A binder for this site on DNA gyrase subunit A from Micrococcaceae has to satisfy two kinds of chemistry at once. The surface is largely helical, and its methionines and leucines lie among charged and amide side chains. Covering the nonpolar groups is favorable, but it also strips water from their polar neighbors, which then need new partners.

The target sequence: MHESELQTKQEMMILEALVQAIDRREEVFDAIGSSENLDEANLRVSQLLGVGENCGRAVLDMQARRFTRDQRQILALHLEELRSKLSRAQ

The starting binder, a nanobody: EVKLVESGGGLVQPGGSLRLSCAASGSNIRNMWMGWYRQTPGKQRDLVADITPLDETIYGDSVKGRFTISRDNTKNTVYLQMNSLKPEDTAVYYCYGFSVNMNEYWGQGTQVTVSS

The two are predicted to dock like this:
């Protein structure tokens, strides 16, 4: 129960980062392209989006096809579904 | 080491208001999930309010419309504005932090008592 709740919070934080990355994709790809390696890219993306390194890694691992408008909507709906789940789990 | 310190608790009459503050040190709250939970003796801690790194909020059903969570990242502080207080809101209120790497942080708590 409590472990499931923490996993839900973690998943929501990751999904928020992905949606933000899609919305700020030009800034994200500029940060990646200016980096020497994955560690630097993770740091720059994480700093840009105001997220932790786990979230930055998730952004770097995102497939390019996830940037279409329908894929963004799927992520946003999933995020809202998890939000509802936390509200009911009081 | 992350530390959370609550302040602003006290005694207030029904219908009154209080503002709780949670000052964080040892880490920047900008990328953290922050929240407020409350506990009465003999019961589990209940969600009052959560706020995500992107300022999305979640409220417990009993406080919706009356309480507002917010954060000020420049002061590394989270707030809970509590309006229209009821005797049922009497509890110890705990500041809560959660990092994406699965670490939880709790404050020591501040007492809020709503009574005539």
């Amino acid at each position: 129960m409590h472990e499931s709740e923490l996993q839900t919070k973690q998943e929501m934080m990751i999904l928020e980062a992905l949606v933000q990355a899609i919305d700020r994709r030009e800034e994200v790809f500029d940060a990646i392209g200016s980096s020497e390696n994955l560690d630097e890219a993770n740091l720059r993306v994480s700093q840009l989006l105001g997220v932790g390194e786990n979230c930055g890694r998730a952004v770097l691992d995102m497939q390019a096809r996830r940037f279409t408008r329908d894929q963004r909507q799927i992520l946003a709906l999933h995020l809202e579904e998890l939000r509802s789940k936390l509200s009911r789990a009081q | 080491e992350v530390k959370l310190v609550e302040s602003g608790g006290g005694l207030v009459q029904p219908g009154g208001s209080l503002r709780l503050s949670c000052a964080a040190s040892g880490s920047n709250i900008r990328n953290m999930w922050m929240g407020w939970y409350r506990q009465t003796p003999g019961k589990q801690r209940d969600l009052v309010a959560d706020i995500t790194p992107l300022d999305e909020t979640i409220y417990g059903d009993s406080v919706k419309g009356r309480f507002t969570i917010s954060r000020d990242n420049t002061k590394n502080t989270v707030y809970l504005q509590m309006n229209s207080l009821k005797p049922e809101d009497t509890a110890v209120y705990y500041c809560y932090g959660f990092s994406v790497n699965m670490n939880e942080y709790w404050g020591q708590g501040t007492q809020v008592t709503v009574s005539s």

Numbering runs sequentially along each chain and follows no antibody scheme. All structures and rankings here are computed, reflecting predicted interface quality with no support from experiment. In each round a script makes substitutions in the working design, the best nanobody so far, and the variant is compared with it.

Round 1 makes W33E in CDR1 and F98Q in CDR3. Both rings lie against target K9 and M13, the tryptophan also reaching M12 and L86, and the phenylalanine L6 and Q10. The variant ranks far lower and cannot be placed reliably on the target. Polar replacements probably cover this patch poorly, though their separate effects are unknown.

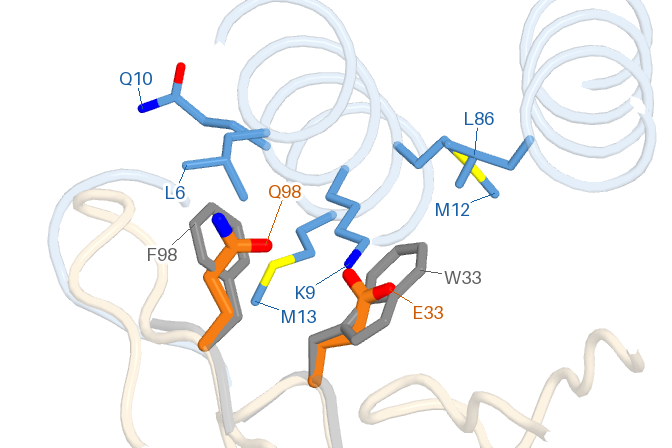
W33E and F98Q laid onto the earlier pose, with old side chains gray, new ones orange, and target L6, K9, Q10, M12, M13 and L86 blue. These views use one predicted model apiece and draw its polar contacts as dashes; the description keeps to bonds found in a majority of the models.

Round 2 brings aromatic rings into CDR2 with L54F and I58W. The leucine touches target E16 and Q20, and the isoleucine R83 and S87. The modelled interface deteriorates sharply, leaving no trustworthy binding geometry. One or both rings may be too bulky.

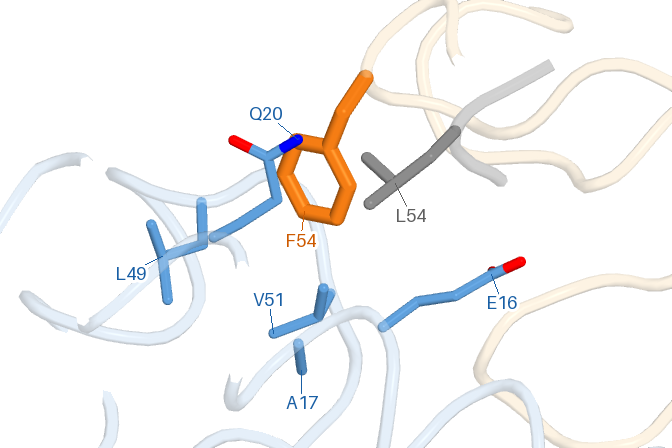
L54F beside target E16, A17, Q20, L49 and V51.

In round 3, E56K reverses a CDR2 charge paired with target R83, while E104M replaces a CDR3 glutamate resting on target L6. This design ranks lower. K56 now lies against target E16, and M104 touches M1 as well as L6. Losing the R83 salt bridge, along with a backbone hydrogen bond between binder V100 and target Q10, may outweigh the gains.

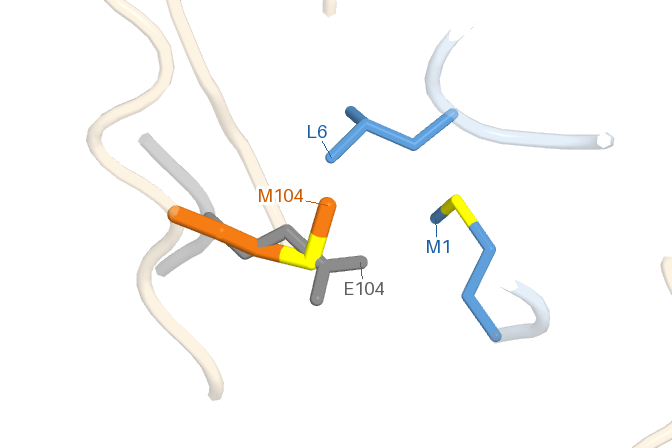
E104M with target M1 and L6.

Round 4 combines E56N with F98I, again removing the partner of target R83 and the ring over target L6, K9, Q10 and M13. The modelled interface improves, and both substitutions enter the working design. N56 hydrogen-bonds to target E16, I98 keeps the ring's contacts except Q10, and binder D50 gains a salt bridge to target K9. The R83 salt bridge is thus dispensable here, and an aliphatic side chain seems sufficient at 98. The D50 bridge also appears in round 3, so it does not guarantee improvement.

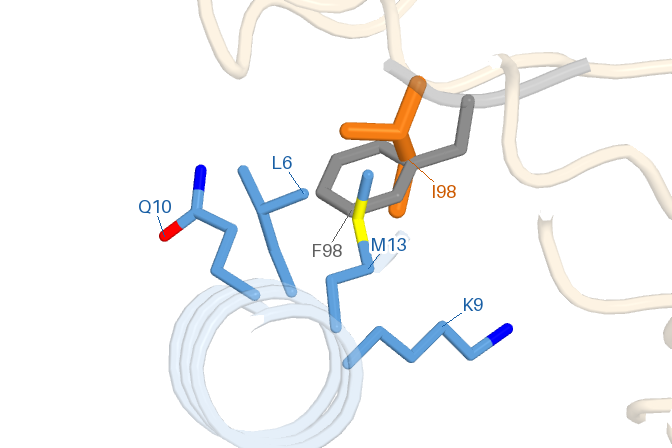
F98I among target L6, K9, Q10 and M13.

Round 5 alters CDR2 through D50T and I58D. The original aspartate pairs with target K9, and the isoleucine now leans on target R83 and L86. The result ranks far lower, with no dependable placement. Likely costs are the lost charge pair and a carboxylate pressed toward a leucine.

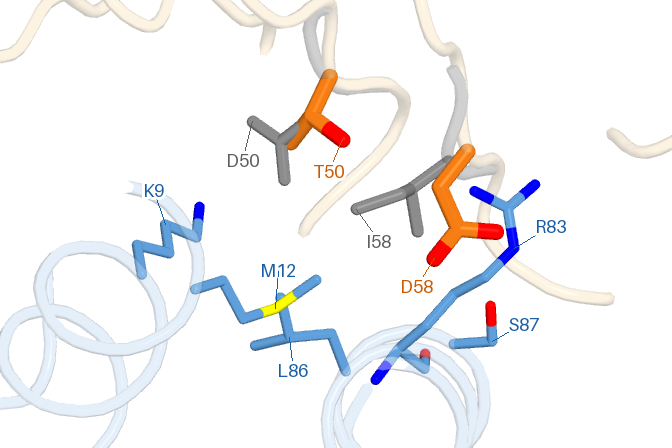
I58D and D50T laid onto the earlier pose, near target K9, M12, R83, L86 and S87.

Round 6 introduces Y59I in CDR2 and V100A in CDR3. The tyrosine has a backbone hydrogen bond to target S87; the valine has one to target N54 and touches G52. The variant ranks higher, and both changes are kept. I59 only grazes S87, while A100 stays on G52 without the N54 bond, and binder N31 also reaches G52. A smaller residue may let this target loop approach, but the contacts offer no clear explanation.

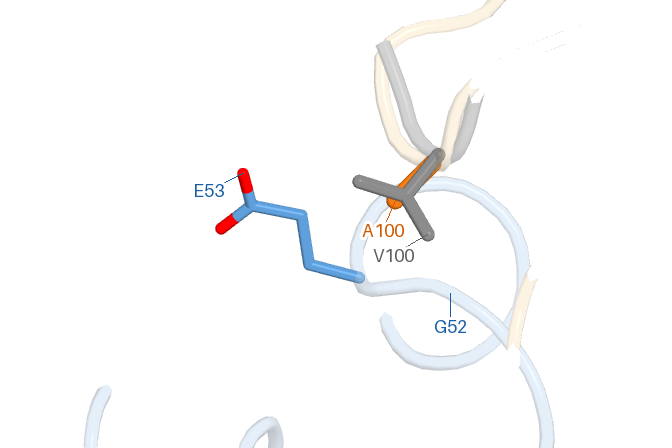
V100A next to target G52 and E53.

Round 7 pairs T52K with E104M. The CDR2 threonine hydrogen-bonds to target E16, and the glutamate contacts target M1 and L6. A large deterioration of the modelled interface follows, and no reliable complex emerges. Although lysine complements E16 in charge, it may be too long for the threonine's place; E104M could also contribute.

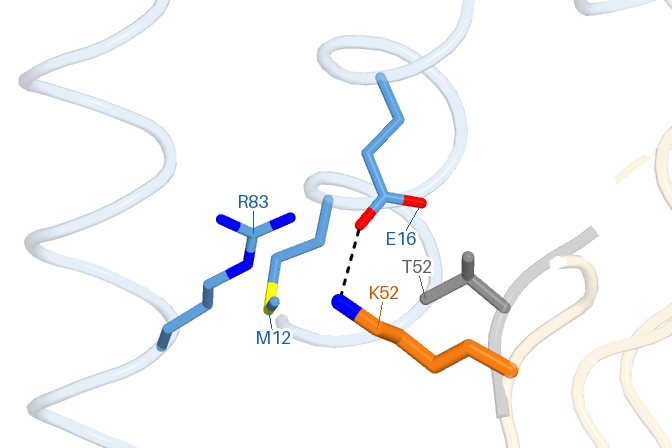
T52K with target M12, E16 and R83.

In round 8, I58P and I98L replace isoleucines that touch target R83, L86 and S87, and target L6, K9 and M13, respectively. The design ranks far lower. L98 retains the same partners, whereas P58 makes no consistent contact. Proline is the likelier cause, since it gives up that packing and constrains the backbone.

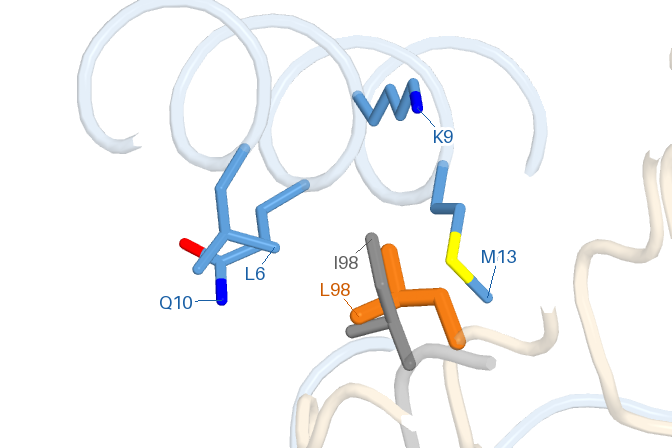
I98L against target L6, K9, Q10 and M13.

Round 9 makes W33F and M102F. The tryptophan covers target K9, M12, M13 and L86. The CDR3 methionine lies among target Q10, M13, I14 and N54, with a backbone hydrogen bond to Q10. The modelled interface improves, and this variant becomes the working design. F33 keeps only K9 and M13, while F102 preserves the methionine's contacts and adds target C55. Binder I58 picks up target M12, and binder A100 bonds backbone to backbone with target N54. A rigid ring plausibly fills the space around 102 better, though either substitution may contribute.

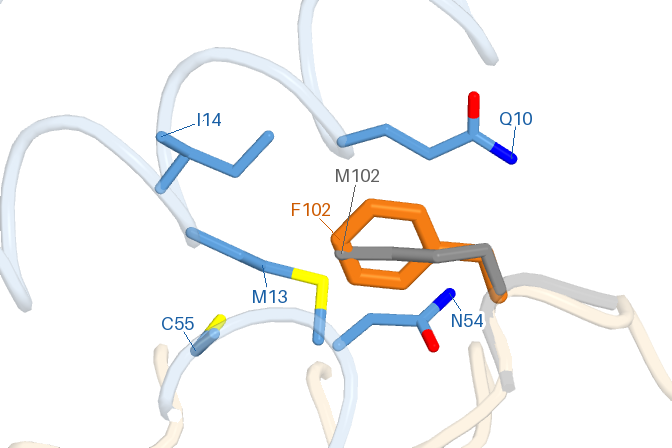
M102F among target Q10, M13, I14, N54 and C55.

Round 10 installs tyrosines through L54Y and F102Y. The leucine contacts target E16, Q20 and V51, and the phenylalanine occupies the patch around target I14 and C55. The pair ranks lower. Y54 hydrogen-bonds to the backbone of target L49 but loses V51 and a backbone bond to E16; Y102 touches only Q10 and M13. The added hydroxyl at 102 may be hard to accommodate in so nonpolar a spot.

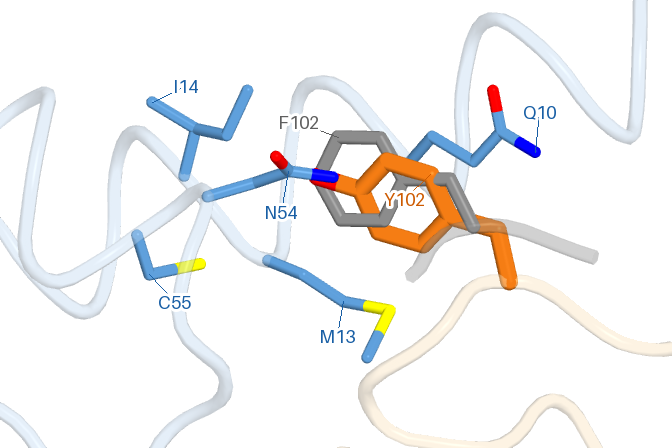
F102Y with target Q10, M13, I14, N54 and C55.

Round 11 changes two CDR2 threonines with T52V and T57S. The first hydrogen-bonds to target E16, and the second has a backbone bond to target R83. The modelled interface deteriorates greatly. V52 still touches E16 but cannot bond to it, and S57 hardly meets R83. Because valine resembles threonine in shape, the missing hydroxyl is a plausible cause, alongside the loosening at 57.

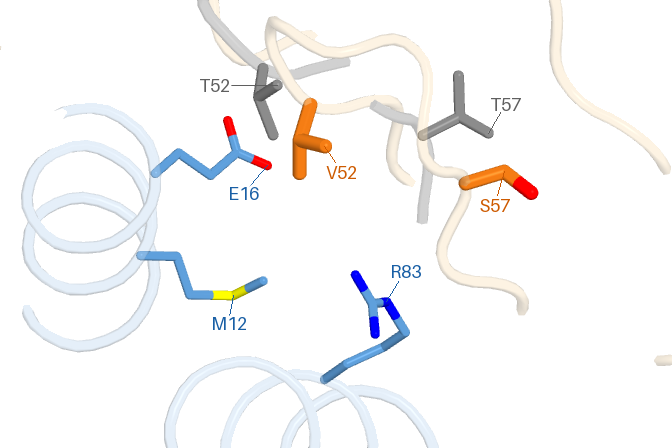
T52V and T57S near target M12, E16 and R83.

Round 12 tries I58Y and F102T. The isoleucine sits against target M12, R83, L86 and S87, and the phenylalanine against target Q10, M13, I14, N54 and C55. This variant ranks far lower. Y58 retains only R83 and S87, and T102 only Q10. Both positions lose their nonpolar partners, which probably explains the fall.

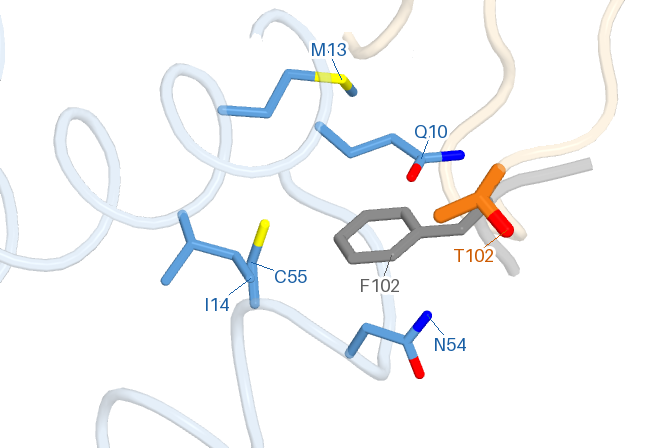
F102T facing target Q10, M13, I14, N54 and C55.

In round 13, N56S shortens a hydrogen-bond partner of target E16, and F102G removes the ring from target M13, I14 and their neighbors. The modelled interface deteriorates. S56 keeps its bond, but G102 merely brushes target L6 and Q10, and binder N101 loses a backbone bond to target N54. The vacated patch seems the main cost.

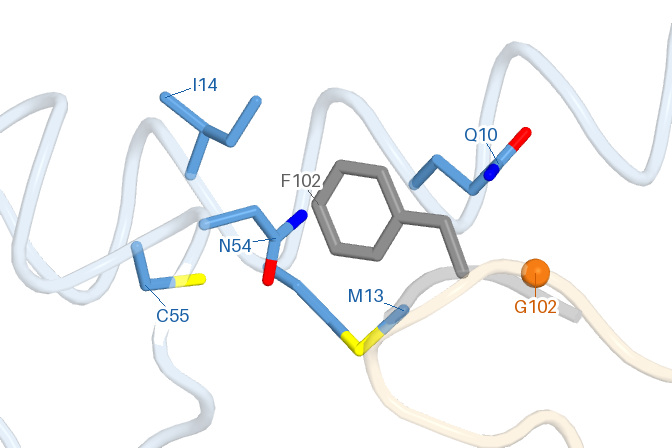
F102G beside target Q10, M13, I14, N54 and C55.

Round 14 exchanges rings for flexible hydrophobic chains: F33L over target K9 and M13, and F102M at the patch bordered by target C55. The design ranks lower. L33 has the same partners, while M102 loses C55, and the backbone bonds from binder A100 and N101 to target N54 disappear. This partly mirrors round 9 and suggests that the ring helps position CDR3.

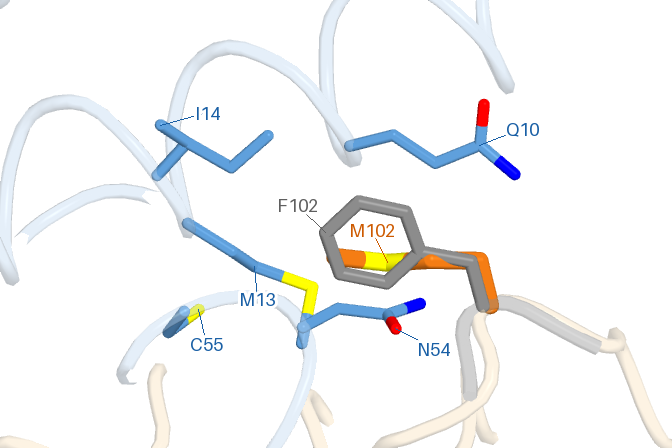
F102M amid target Q10, M13, I14, N54 and C55.

Round 15 makes the adjacent substitutions I58N and I59Y. I58 contacts target M12, R83, L86 and S87, and I59 by now has a backbone bond to S87. The modelled interface deteriorates. Y59 preserves that bond, and N58 hydrogen-bonds to S87 but leaves M12 and L86. The new polar contact apparently does not repay the lost packing.

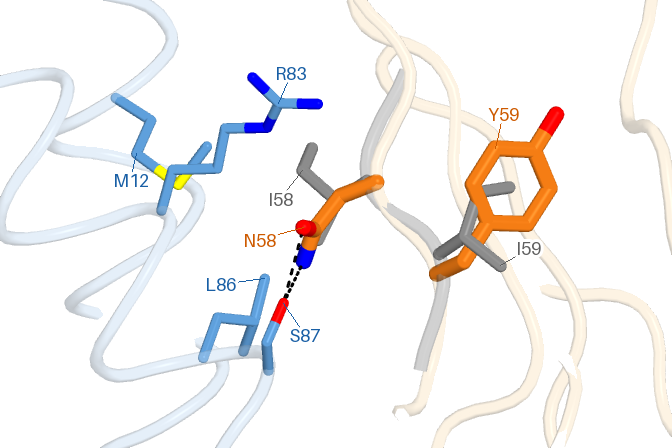
I58N and I59Y with target M12, R83, L86 and S87.

Round 16 joins T52I, at the threonine bonded to target E16, with I98R, at the isoleucine covering target L6, K9 and M13. The variant ranks far lower, and its position on the target is uncertain. Isoleucine offers E16 no hydroxyl, and arginine would bring positive charge near K9; either could be responsible.

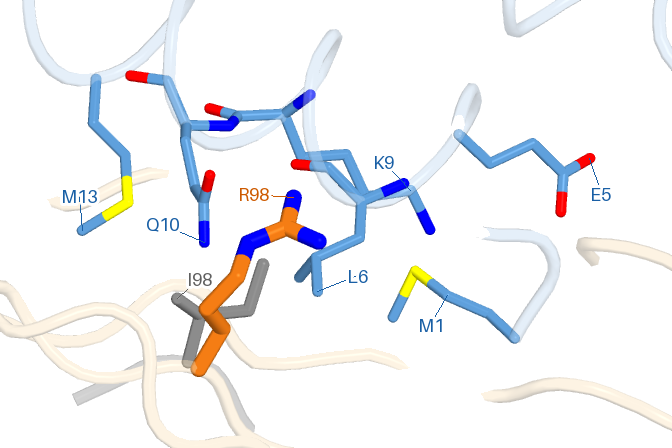
I98R laid onto the earlier pose, among target M1, E5, L6, K9, Q10 and M13.

In round 17, I58T and F102Y put hydroxyls at the positions touching target M12 and L86, and target M13, I14 and C55, respectively. The modelled interface deteriorates severely. T58 keeps R83, L86 and S87 but loses M12, and Y102 holds only Q10 and N54. As in round 10, tyrosine misses I14 and C55, which again suggests a poor fit.

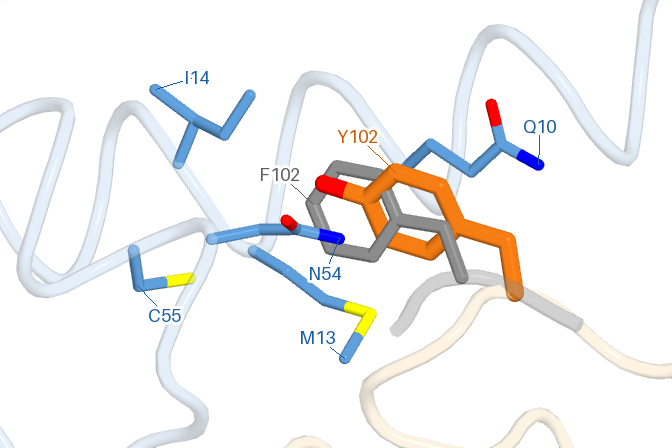
F102Y set against target Q10, M13, I14, N54 and C55.

Round 18 shrinks two CDR3 residues with Y96S and F102V. The tyrosine lies on target M1 and K9 and hydrogen-bonds to the latter, while the phenylalanine reaches from target Q10 across to C55. The result ranks far lower. S96 scarcely reaches M1, and V102 contacts only L6 and Q10. Both are probably too short to stand in for the rings.

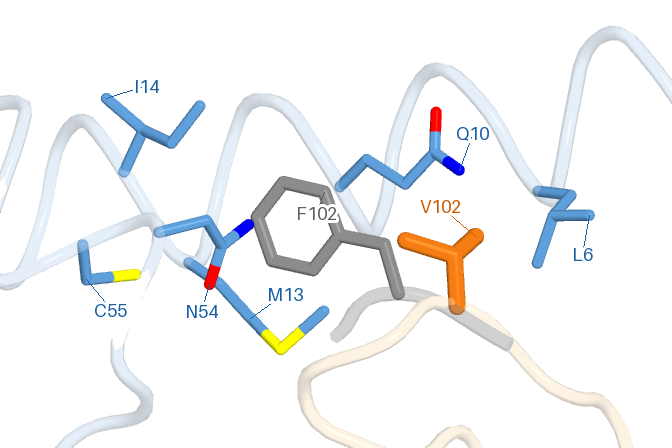
F102V near target L6, Q10, M13, I14, N54 and C55.

The best design overall is the working design from round 9, carrying W33F, E56N, Y59I, F98I, V100A and M102F. It ranks far higher than the starting nanobody, and its interface is predicted with confidence.

Its sequence: EVKLVESGGGLVQPGGSLRLSCAASGSNIRNMFMGWYRQTPGKQRDLVADITPLDNTIIGDSVKGRFTISRDNTKNTVYLQMNSLKPEDTAVYYCYGISANFNEYWGQGTQVTVSS

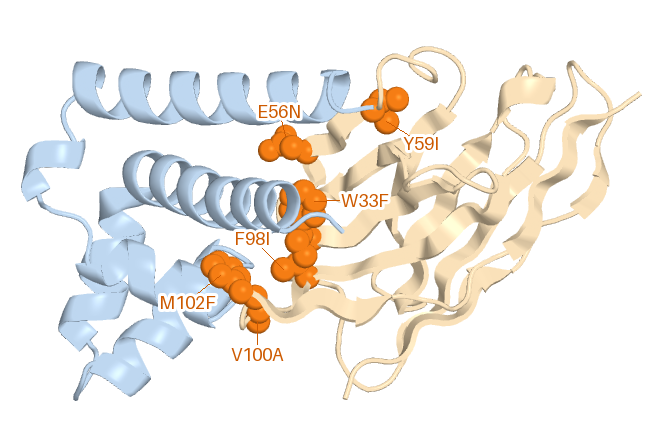
The final complex, with the target pale blue, the binder pale orange and the side chains that differ from the start as orange spheres.

Since every round changes two residues, the preferences of single positions remain inferences. The predictions favor a nonpolar cover around target M13, supplied by binder F33, I98 and F102, with the last reaching target I14 and C55. A small alanine at binder position 100 suits the nearby loop, where CDR3 makes backbone bonds to target N54. They also favor isoleucine at binder position 58, against target M12, R83, L86 and S87. Around this packing, the target's charges have well-placed partners: E16 takes hydrogen bonds from the short, neutral binder residues T52 and N56, and target K9 meets the binder's D50 carboxylate and its tyrosines Y37 and Y96.

By the same predictions, the choices to avoid are polar or charged side chains at binder positions 33 and 98, aromatic or polar residues or proline at 58, rings at 54, and tyrosine or small residues at 102. Variants that give up the hydroxyl at 52, the carboxylate at 50 or the tyrosine at 96 are likewise disfavored.